Scientist: What is the target?

Colleague: It is a YHS domain-containing protein from Eisenbacteria bacterium, possibly just one domain of it. The site combines a helical face rich in lysine and arginine, a hydrophobic patch where helix meets strands, and a neighbouring loop. The structures and outcomes here all come from computation, and none from binding measurements.

Scientist: The binder is an antibody Fv, numbered sequentially along each chain.

The target sequence is: MEVTLRDPVYPGRVASYDSGLRLFLNQEAYFFSSKESKRRFLADPTRYSGPLTDPVTQKRFQPTPRSPRVDFRGRTYFFESDLTKRQFQTTPTTYYVRRET

The starting design is: VH: DVQLQESGPSLVKPSQTLSLTCSVTGDSITSLEWSWIRKFPGNRLEYMGYVDVFGQTSYNPSLKSRISITRDTSKNQYYLDLNSVTTEDTATYYCANDEGDYWGQGTLVTVSA VL: DIVLTQSPATLSVTPGNSVSLSCRASQSVDKSLHWYQQKSHESPRLLIKAASTLMSGIPSRFSGSGSGTDFTLSINSVETEDFGMYFCQQDYTSNPTFGGGTKLEIK

In silico complex, binder last:
Amino acid sequence: MEVTLRDPVYPGRVASYDSGLRLFLNQEAYFFSSKESKRRFLADPTRYSGPLTDPVTQKRFQPTPRSPRVDFRGRTYFFESDLTKRQFQTTPTTYYVRRET
Amino acid sequence: DVQLQESGPSLVKPSQTLSLTCSVTGDSITSLEWSWIRKFPGNRLEYMGYVDVFGQTSYNPSLKSRISITRDTSKNQYYLDLNSVTTEDTATYYCANDEGDYWGQGTLVTVSA
Amino acid sequence: DIVLTQSPATLSVTPGNSVSLSCRASQSVDKSLHWYQQKSHESPRLLIKAASTLMSGIPSRFSGSGSGTDFTLSINSVETEDFGMYFCQQDYTSNPTFGGGTKLEIK
């Protein structure tokens, strides 16, 4: 692997390209150096995610703990607003990110 | 106070699917990560996999073609499905949170013709 | 997979004496090594998290040490309720593994 993956919780660490040390939020993917790192991310995801892409508007935004969210087909989506969350929920198949195999 | 309880059949025939339920009380299933662990005869423990707080899963590579872990947040339950079982899948099955603070009592599943 | 080798397989001890149980990992797991106790007909109980952190409600006679590949669980002045199986577990990787266990039994 020529691409160096950085752990979002411990930026000085190289992350594993292991599917069990991986997380998808919106269209973004995160890779971790260990399960401990992934657990810290999961306990406070908006602290470590950086900006996300709203699946309805395609605009970048910084999520907060109060950002609306929806789970759909094995992926978690955060939204910039309740409006875009409701639009997603009306027709999720229009906006969802297709899973790579 | 978090409590876990396994339920499901105690006897499964070879080639069938082993299906177990873990019922969680005392906390929302979305607050923690949840795993399945099994103990074989002879006291060997094997981690089978987990589901995280976002509902995403990771599985033991030795089981990856046969295992599915799912959850139902409305029932506060999560599930194990293990396909195509053999007698070597006979074990006591435990549900637990992934950090290991809370365990169910365990349920013995025998795979026998 | 990371193999955890526990030794000894069986440890016979007179109550009141102190013991040490060993867990060796086939590669570094940093401090992501945990110790469980399992008594007959009970579920595993987490004793020590992250090599050395004693869990709430666990007697202070239990302690853990180590980092990387070599880890030790120590029990000072073993009591009769301490007999049973002890397992180490690593969760450094996405595929956690357990050691084969040490049986602590009365001498």
């Amino acid at each position: 692997m020529e691409v160096t993956l950085r752990d979002p919780v411990y930026p000085g660490r190289v992350a594993s390209y292991d599917s069990g040390l991986r997380l998808f939020l919106n269209q973004e993917a995160y890779f971790f150096s260990s399960k401990e790192s992934k657990r810290r991310f999961l306990a406070d995801p908006t602290r470590y995610s950086g900006p996300l892409t709203d699946p309805v508007t395609q605009k970048r935004f910084q999520p907060t703990p109060r950002s609306p969210r929806v789970d759909f087909r094995g992926r978690t989506y955060f939204f910039e607003s309740d409006l875009t969350k409701r639009q997603f929920q009306t027709t999720p198949t229009t906006y969802y990110v297709r899973r790579e195999t | 106070d978090v409590q876990l309880q396994e339920s499901g059949p105690s006897l499964v025939k070879p080639s069938q699917t082993l299906s177990l339920t873990c019922s969680v009380t005392g906390d929302s299933i979305t607050s923690l990560e949840w795993s399945w662990i099994r103990k074989f005869p002879g006291n060997r423990l094997e981690y089978m996999g987990y589901v995280d707080v976002f509902g995403q899963t990771s599985y033991n590579p030795s089981l990856k073609s046969r295992i599915s872990i799912t959850r139902d947040t409305s029932k506060n339950q999560y599930y194990l499905d293990l396909n195509s079982v053999t007698t070597e899948d006979t074990a006591t099955y435990y549900c637990a949170n992934d950090e290991g603070d809370y365990w169910g009592q365990g349920t013995l599943v025998t795979v026998s013709a | 997979d990371i193999v955890l080798t526990q030794s000894p397989a069986t440890l016979s001890v007179t109550p009141g004496n102190s013991v040490s149980l060993s867990c060796r990992a086939s590669q570094s797991v940093d401090k992501s090594l945990h110790w469980y106790q399992q008594k007959s007909h009970e579920s595993p109980r987490l004793l020590i998290k992250a090599a050395s952190t004693l869990m709430s409600g666990i007697p202070s006679r239990f302690s853990g040490s180590g980092s990387g590949t070599d880890f030790t669980l120590s029990i000072n002045s073993v009591e009769t309720e301490d007999f049973g199986m002890y397992f180490c577990q690593q969760d450094y990787t996405s595929n956690p593994t357990f050691g084969g266990g040490t049986k602590l039994e009365i001498k």

How do they meet?

Colleague: Heavy-chain E33, D52 and D98 and light-chain D91 form salt bridges among the target's K35, K38 and R39. Heavy-chain F54 lies in the hydrophobic patch around target L25 and L42, while CDR-L3 reaches toward the loop from D18 to L21. Each design is compared with the template, meaning the best design so far.

Scientist: What does heavy-chain V53L, in CDR-H2, do?

Colleague: Predicted binding is stronger, and this becomes the template. Leucine rests against target L42 as valine did, and neighbouring heavy-chain F54 gains contact with target R69. The longer hydrophobic side chain may settle the loop more snugly against the target.

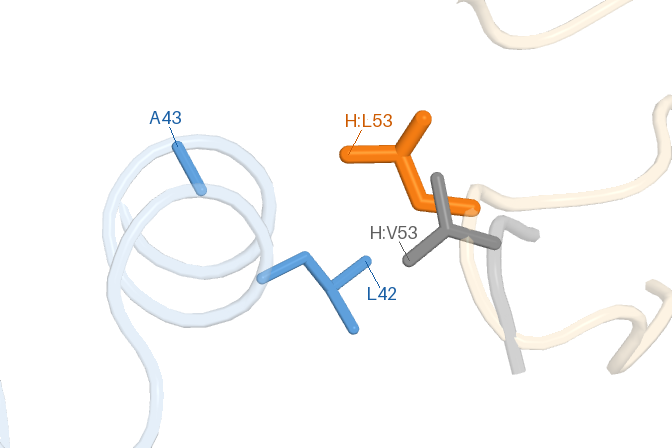
Heavy-chain V53L is shown near target L42 and A43, with the old side chain gray, the new one orange and target residues blue. Here and below, any dashes link polar atoms that lie close in one sampled model; some don't hold up in repeat predictions, and the text doesn't count them.

Scientist: And heavy-chain F54Y, next door?

Colleague: It underperforms in silico, so F54 stays. Tyrosine keeps the ring's contacts with target L23, L25, L42, P45, R69 and T76, and adds a hydrogen bond to R69. That bond probably does not repay the cost of putting a hydroxyl in largely nonpolar surroundings.

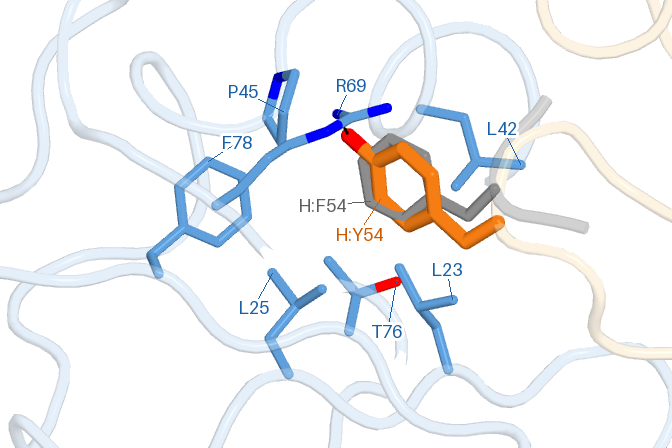
Heavy-chain F54Y is shown with target L23, L25, L42, P45, R69, T76 and F78.

Scientist: What about heavy-chain Q56E, further along CDR-H2?

Colleague: Predicted binding is much weaker, and the template is unchanged. Glutamine lies against target G74, but with glutamate the complex cannot be placed reliably. Glutamate has a similar shape, so the trouble may be its charge or the loss of the amide, which hydrogen-bonds to the backbone of target F24 in the starting design.

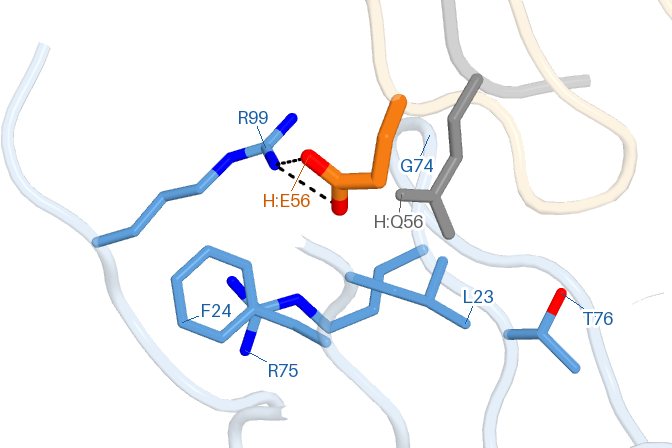
Heavy-chain Q56E is shown with target L23, F24, G74, R75, T76 and R99.

Scientist: How does heavy-chain Q56F fare?

Colleague: It is predicted to impair binding greatly, so Q56 remains. The ring touches target L23 and F24 as well as G74, but heavy-chain F54 loses its contact with target R69. Neither glutamate nor phenylalanine can donate a side-chain hydrogen bond, which suggests that this spot favors a neutral amide.

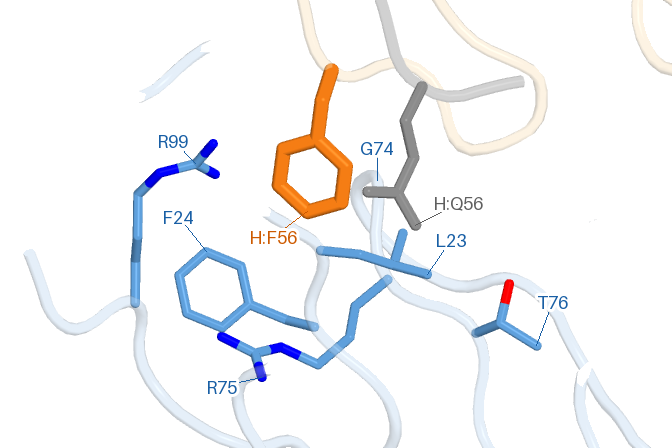
Heavy-chain Q56F is shown with target L23, F24, G74, R75, T76 and R99.

Scientist: What happens with light-chain Y92H, in CDR-L3?

Colleague: This design outperforms the template in silico and replaces it. Tyrosine leaned on target S34 and made a backbone-to-backbone hydrogen bond with K35. Histidine keeps that bond and gives up the S34 contact. The large ring seems dispensable, though the contacts do not explain the gain.

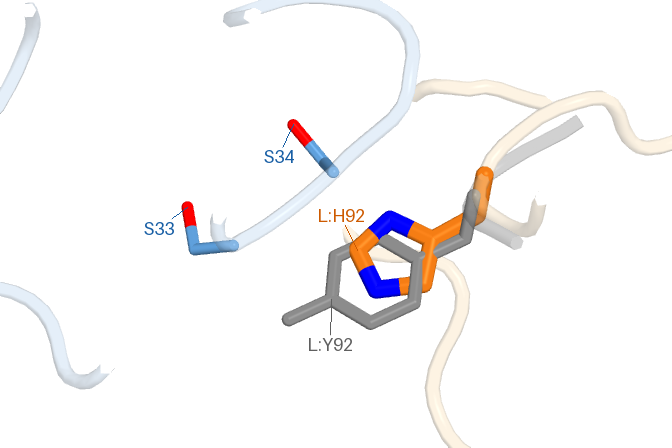
Light-chain Y92H is shown near target S33 and S34.

Scientist: And heavy-chain F54Y on this template?

Colleague: Predicted binding is far weaker, and F54 is kept. Tyrosine hydrogen-bonds to target R69 and the backbone of L42, but loses phenylalanine's contacts with L23, P45 and F78. Heavy-chain Q56 also loses its contact with target G74 and its hydrogen bond to T76. Satisfying the hydroxyl appears to draw the ring out of position and disturb the loop.

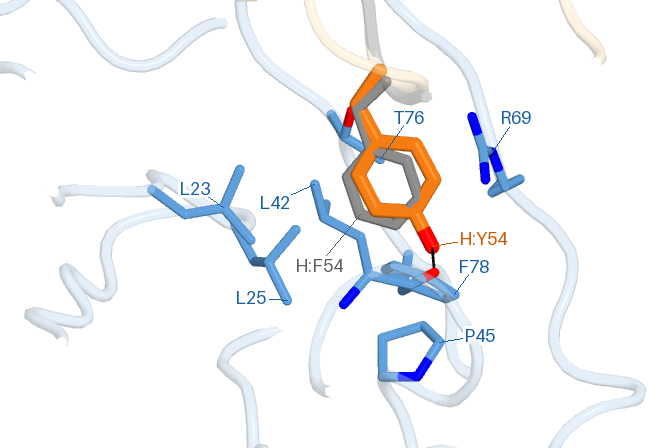
Heavy-chain F54Y is shown among target L23, L25, L42, P45, R69, T76 and F78.

Scientist: What does heavy-chain F54E do?

Colleague: It underperforms badly in silico and is dropped. Phenylalanine spans the patch from target L23 and L25 to L42, P45 and F78, whereas glutamate yields no trustworthy bound arrangement. Even with target R69 nearby, a carboxylate is probably costly to bury there.

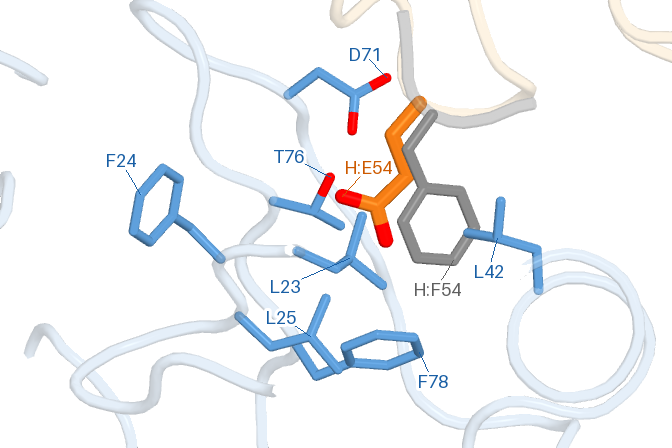
Heavy-chain F54E, laid onto the earlier design's pose, is shown with target L23, F24, L25, L42, D71, T76 and F78.

Scientist: And the opposite charge, heavy-chain F54R?

Colleague: That is also predicted to impair binding severely, so the template stands. Again the binder's position becomes uncertain, leaving no contacts to compare with phenylalanine's. Taken together, tyrosine, glutamate and arginine suggest that the patch favors a nonpolar side chain.

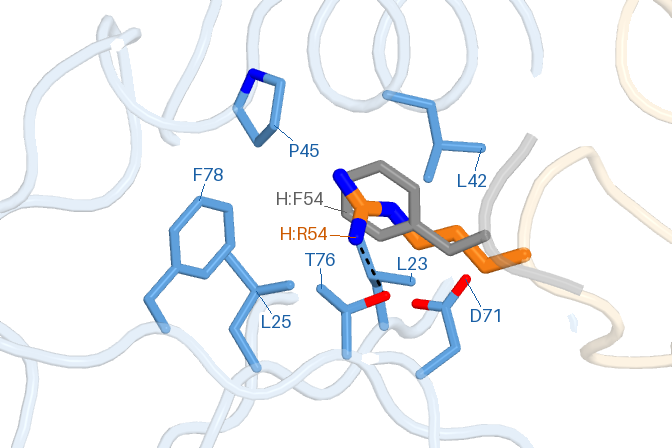
Heavy-chain F54R is shown with target L23, L25, L42, P45, D71, T76 and F78.

Scientist: What comes of light-chain T93P, in CDR-L3?

Colleague: It is predicted to improve binding and is carried forward. Threonine only grazed target K35, and proline lightly brushes S16, D18 and L21. The larger changes lie elsewhere: heavy-chain Y50 gains a hydrogen bond to the backbone of target G20, and heavy-chain S58 now touches and hydrogen-bonds to S19.

Heavy-chain Y47 loses its hydrogen bond to target K35, and light-chain D91 its salt bridge with R39, but light-chain K49 also moves clear of R39's like charge. Proline restricts the backbone, so it may favor a seating that engages the target's loop better.

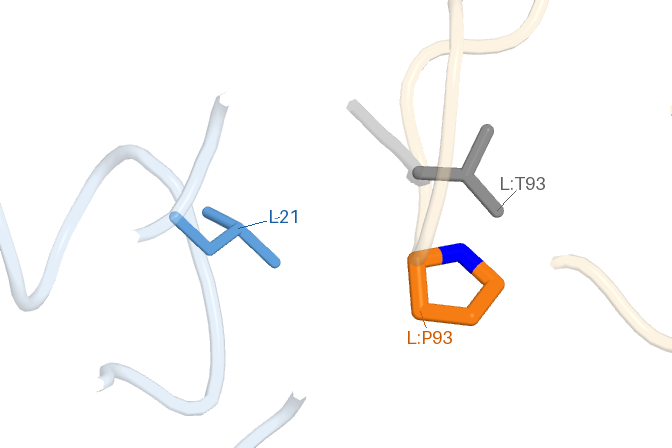
Light-chain T93P is shown near target L21, with the old binder laid onto the new pose.

Scientist: What about heavy-chain Y50R, in CDR-H2?

Colleague: Predicted binding is much weaker, so Y50 stays. Tyrosine lies against target G20 and K35 and hydrogen-bonds to K38 and the G20 backbone. Arginine instead puts a positive charge close to K35. Light-chain D91 gains a salt bridge with K35 and light-chain S94 a hydrogen bond to target D18, but heavy-chain E33, D98 and E99 all lose hold of target R39. Repulsion probably unsettles this basic face.

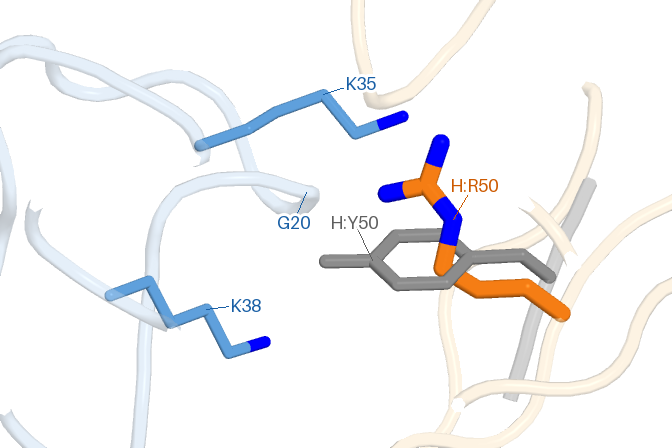
Heavy-chain Y50R is shown with target G20, K35 and K38.

Scientist: What if heavy-chain E99Q, in CDR-H3, comes together with light-chain D91S and P96A, in CDR-L3?

Colleague: The combination outperforms the template in silico, and all three are kept. Heavy-chain E99 formed a salt bridge with target R39, which glutamine only skims. Neither light-chain position touches the target consistently, before or after. Light-chain S94 gains a hydrogen bond to target D18, while heavy-chain F54 loses contact with target L23 and heavy-chain D98 loses its bridge to R39. The contacts do not readily explain the gain, and this design alone cannot assign credit.

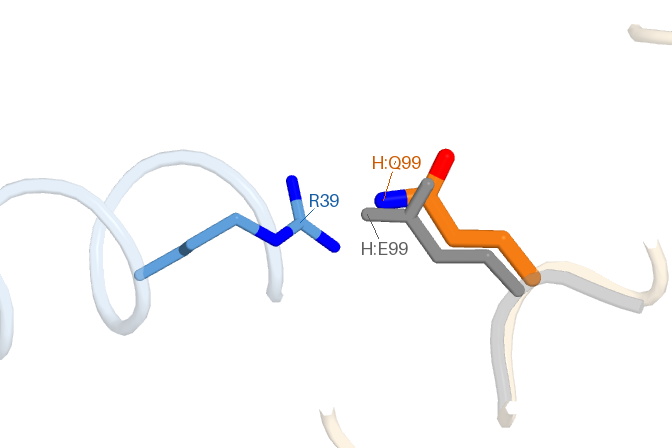
Heavy-chain E99Q is shown beside target R39.

Scientist: How about heavy-chain Y50K and Q56R with light-chain P93R?

Colleague: They are predicted to impair binding greatly, and none is kept. No dependable complex emerges. In the template, heavy-chain Y50 holds target G20, K35 and K38, and heavy-chain Q56 hydrogen-bonds to T76 and the F24 backbone. Light-chain P93 rests on target G20 and L21, with its backbone hydrogen-bonded to K35. Replacing all of these with positive residues near a basic surface plausibly causes repulsion, but no one substitution can be blamed.

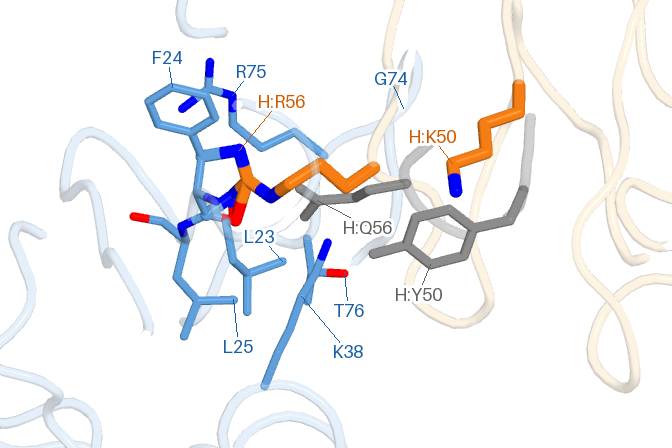
Heavy-chain Q56R and Y50K are shown with target L23, F24, L25, K38, G74, R75 and T76.

Scientist: And heavy-chain Q56F with light-chain H92Y and P93S?

Colleague: Predicted binding is weaker, so the template holds. Heavy-chain F56 touches target D71 and G74 but lacks glutamine's hydrogen bonds. Light-chain Y92 makes only glancing contacts, as histidine did, and light-chain S93 gives up proline's fit against target G20 and L21.

Heavy-chain L53 and F54 pick up target A43 and L23, respectively, but heavy-chain E33 loses its bridge to target R39 and heavy-chain Y50 lets go of G20. The result agrees with the earlier single substitutions at these positions, though it does not separate their shares.

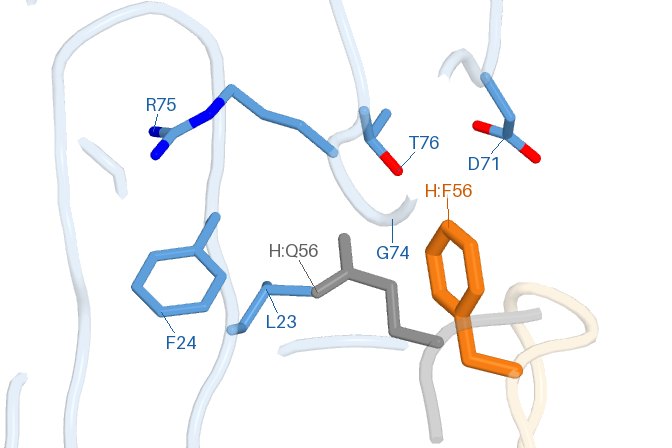
Heavy-chain Q56F is shown with target L23, F24, D71, G74, R75 and T76.

Scientist: What does heavy-chain S58G, in CDR-H2, do?

Colleague: It underperforms by a wide margin in silico, and S58 is retained. Serine sits against target S19 and hydrogen-bonds to it and to the G20 backbone. With glycine, the binding arrangement is unresolved. The small hydroxyl probably anchors the target's loop, and glycine may also loosen the binder's backbone.

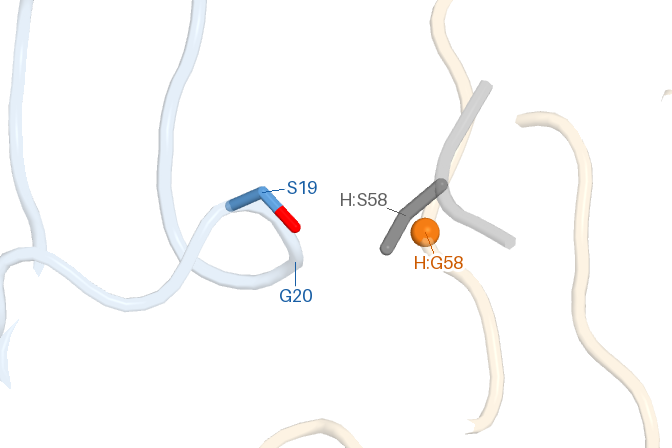
Heavy-chain S58G is shown with target S19 and G20.

Scientist: What about the reversal, heavy-chain Q99E?

Colleague: Predicted binding is essentially unchanged, and the template keeps Q99. Glutamate restores close contact and a salt bridge with target R39, yet brings no clear benefit. This suggests that the earlier combined gain came from light-chain D91S, P96A or both, perhaps through the shape of CDR-L3.

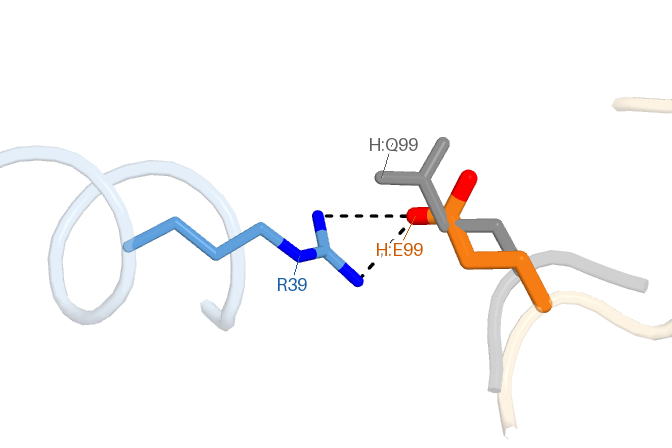
Heavy-chain Q99E is shown beside target R39.

Scientist: And heavy-chain E33D, in CDR-H1?

Colleague: It is predicted to impair binding sharply, so E33 stays. Both acids form a salt bridge with target R39, so the contacts do not explain the loss. Aspartate is one carbon shorter and may reach R39 only by straining the surrounding fit.

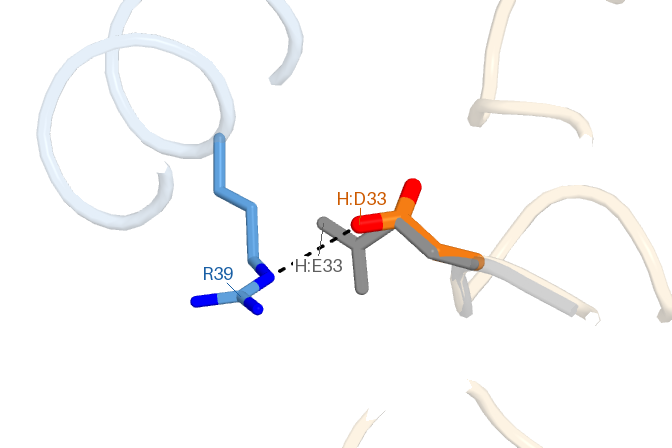
Heavy-chain E33D is shown beside target R39.

Scientist: Which design is best overall?

Colleague: It carries heavy-chain V53L and E99Q with light-chain D91S, Y92H, T93P and P96A. Its predicted binding is far stronger than the starting design's, and its interface is modelled with confidence.

Its sequence is: VH: DVQLQESGPSLVKPSQTLSLTCSVTGDSITSLEWSWIRKFPGNRLEYMGYVDLFGQTSYNPSLKSRISITRDTSKNQYYLDLNSVTTEDTATYYCANDQGDYWGQGTLVTVSA VL: DIVLTQSPATLSVTPGNSVSLSCRASQSVDKSLHWYQQKSHESPRLLIKAASTLMSGIPSRFSGSGSGTDFTLSINSVETEDFGMYFCQQSHPSNATFGGGTKLEIK

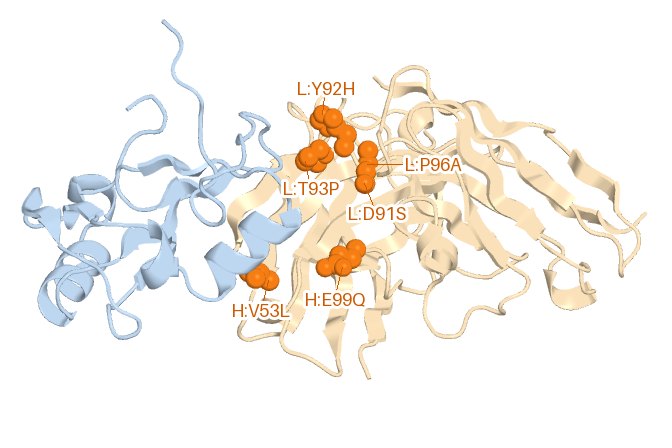
The whole final complex is shown with the target pale blue, the binder pale orange and the side chains that differ from the start as orange spheres.

Scientist: So what does this target want from a binder?

Colleague: The predictions favor nonpolar side chains on the hydrophobic patch: heavy-chain F54 among target L25, L42, P45 and F78, with heavy-chain L53 against L42. Beside them, they favor the neutral amide of heavy-chain Q56, bonded to target T76 and the F24 backbone.

On the basic face, they favor glutamate specifically at heavy-chain position 33, opposite target R39. Heavy-chain D52 and D98 pair with target K38 and K35, though neither was varied. At the target's loop, they favor heavy-chain Y50 and S58 for hydrogen bonds and light-chain P93 against G20 and L21, flanked by light-chain H92 and S94.

They argue against polar or charged groups at heavy-chain position 54, an acid or phenyl ring at 56, positive charge at 50, and shorter side chains at 33 or 58. An added hydrogen bond or salt bridge does not by itself improve predicted binding, as heavy-chain Y54 and E99 show.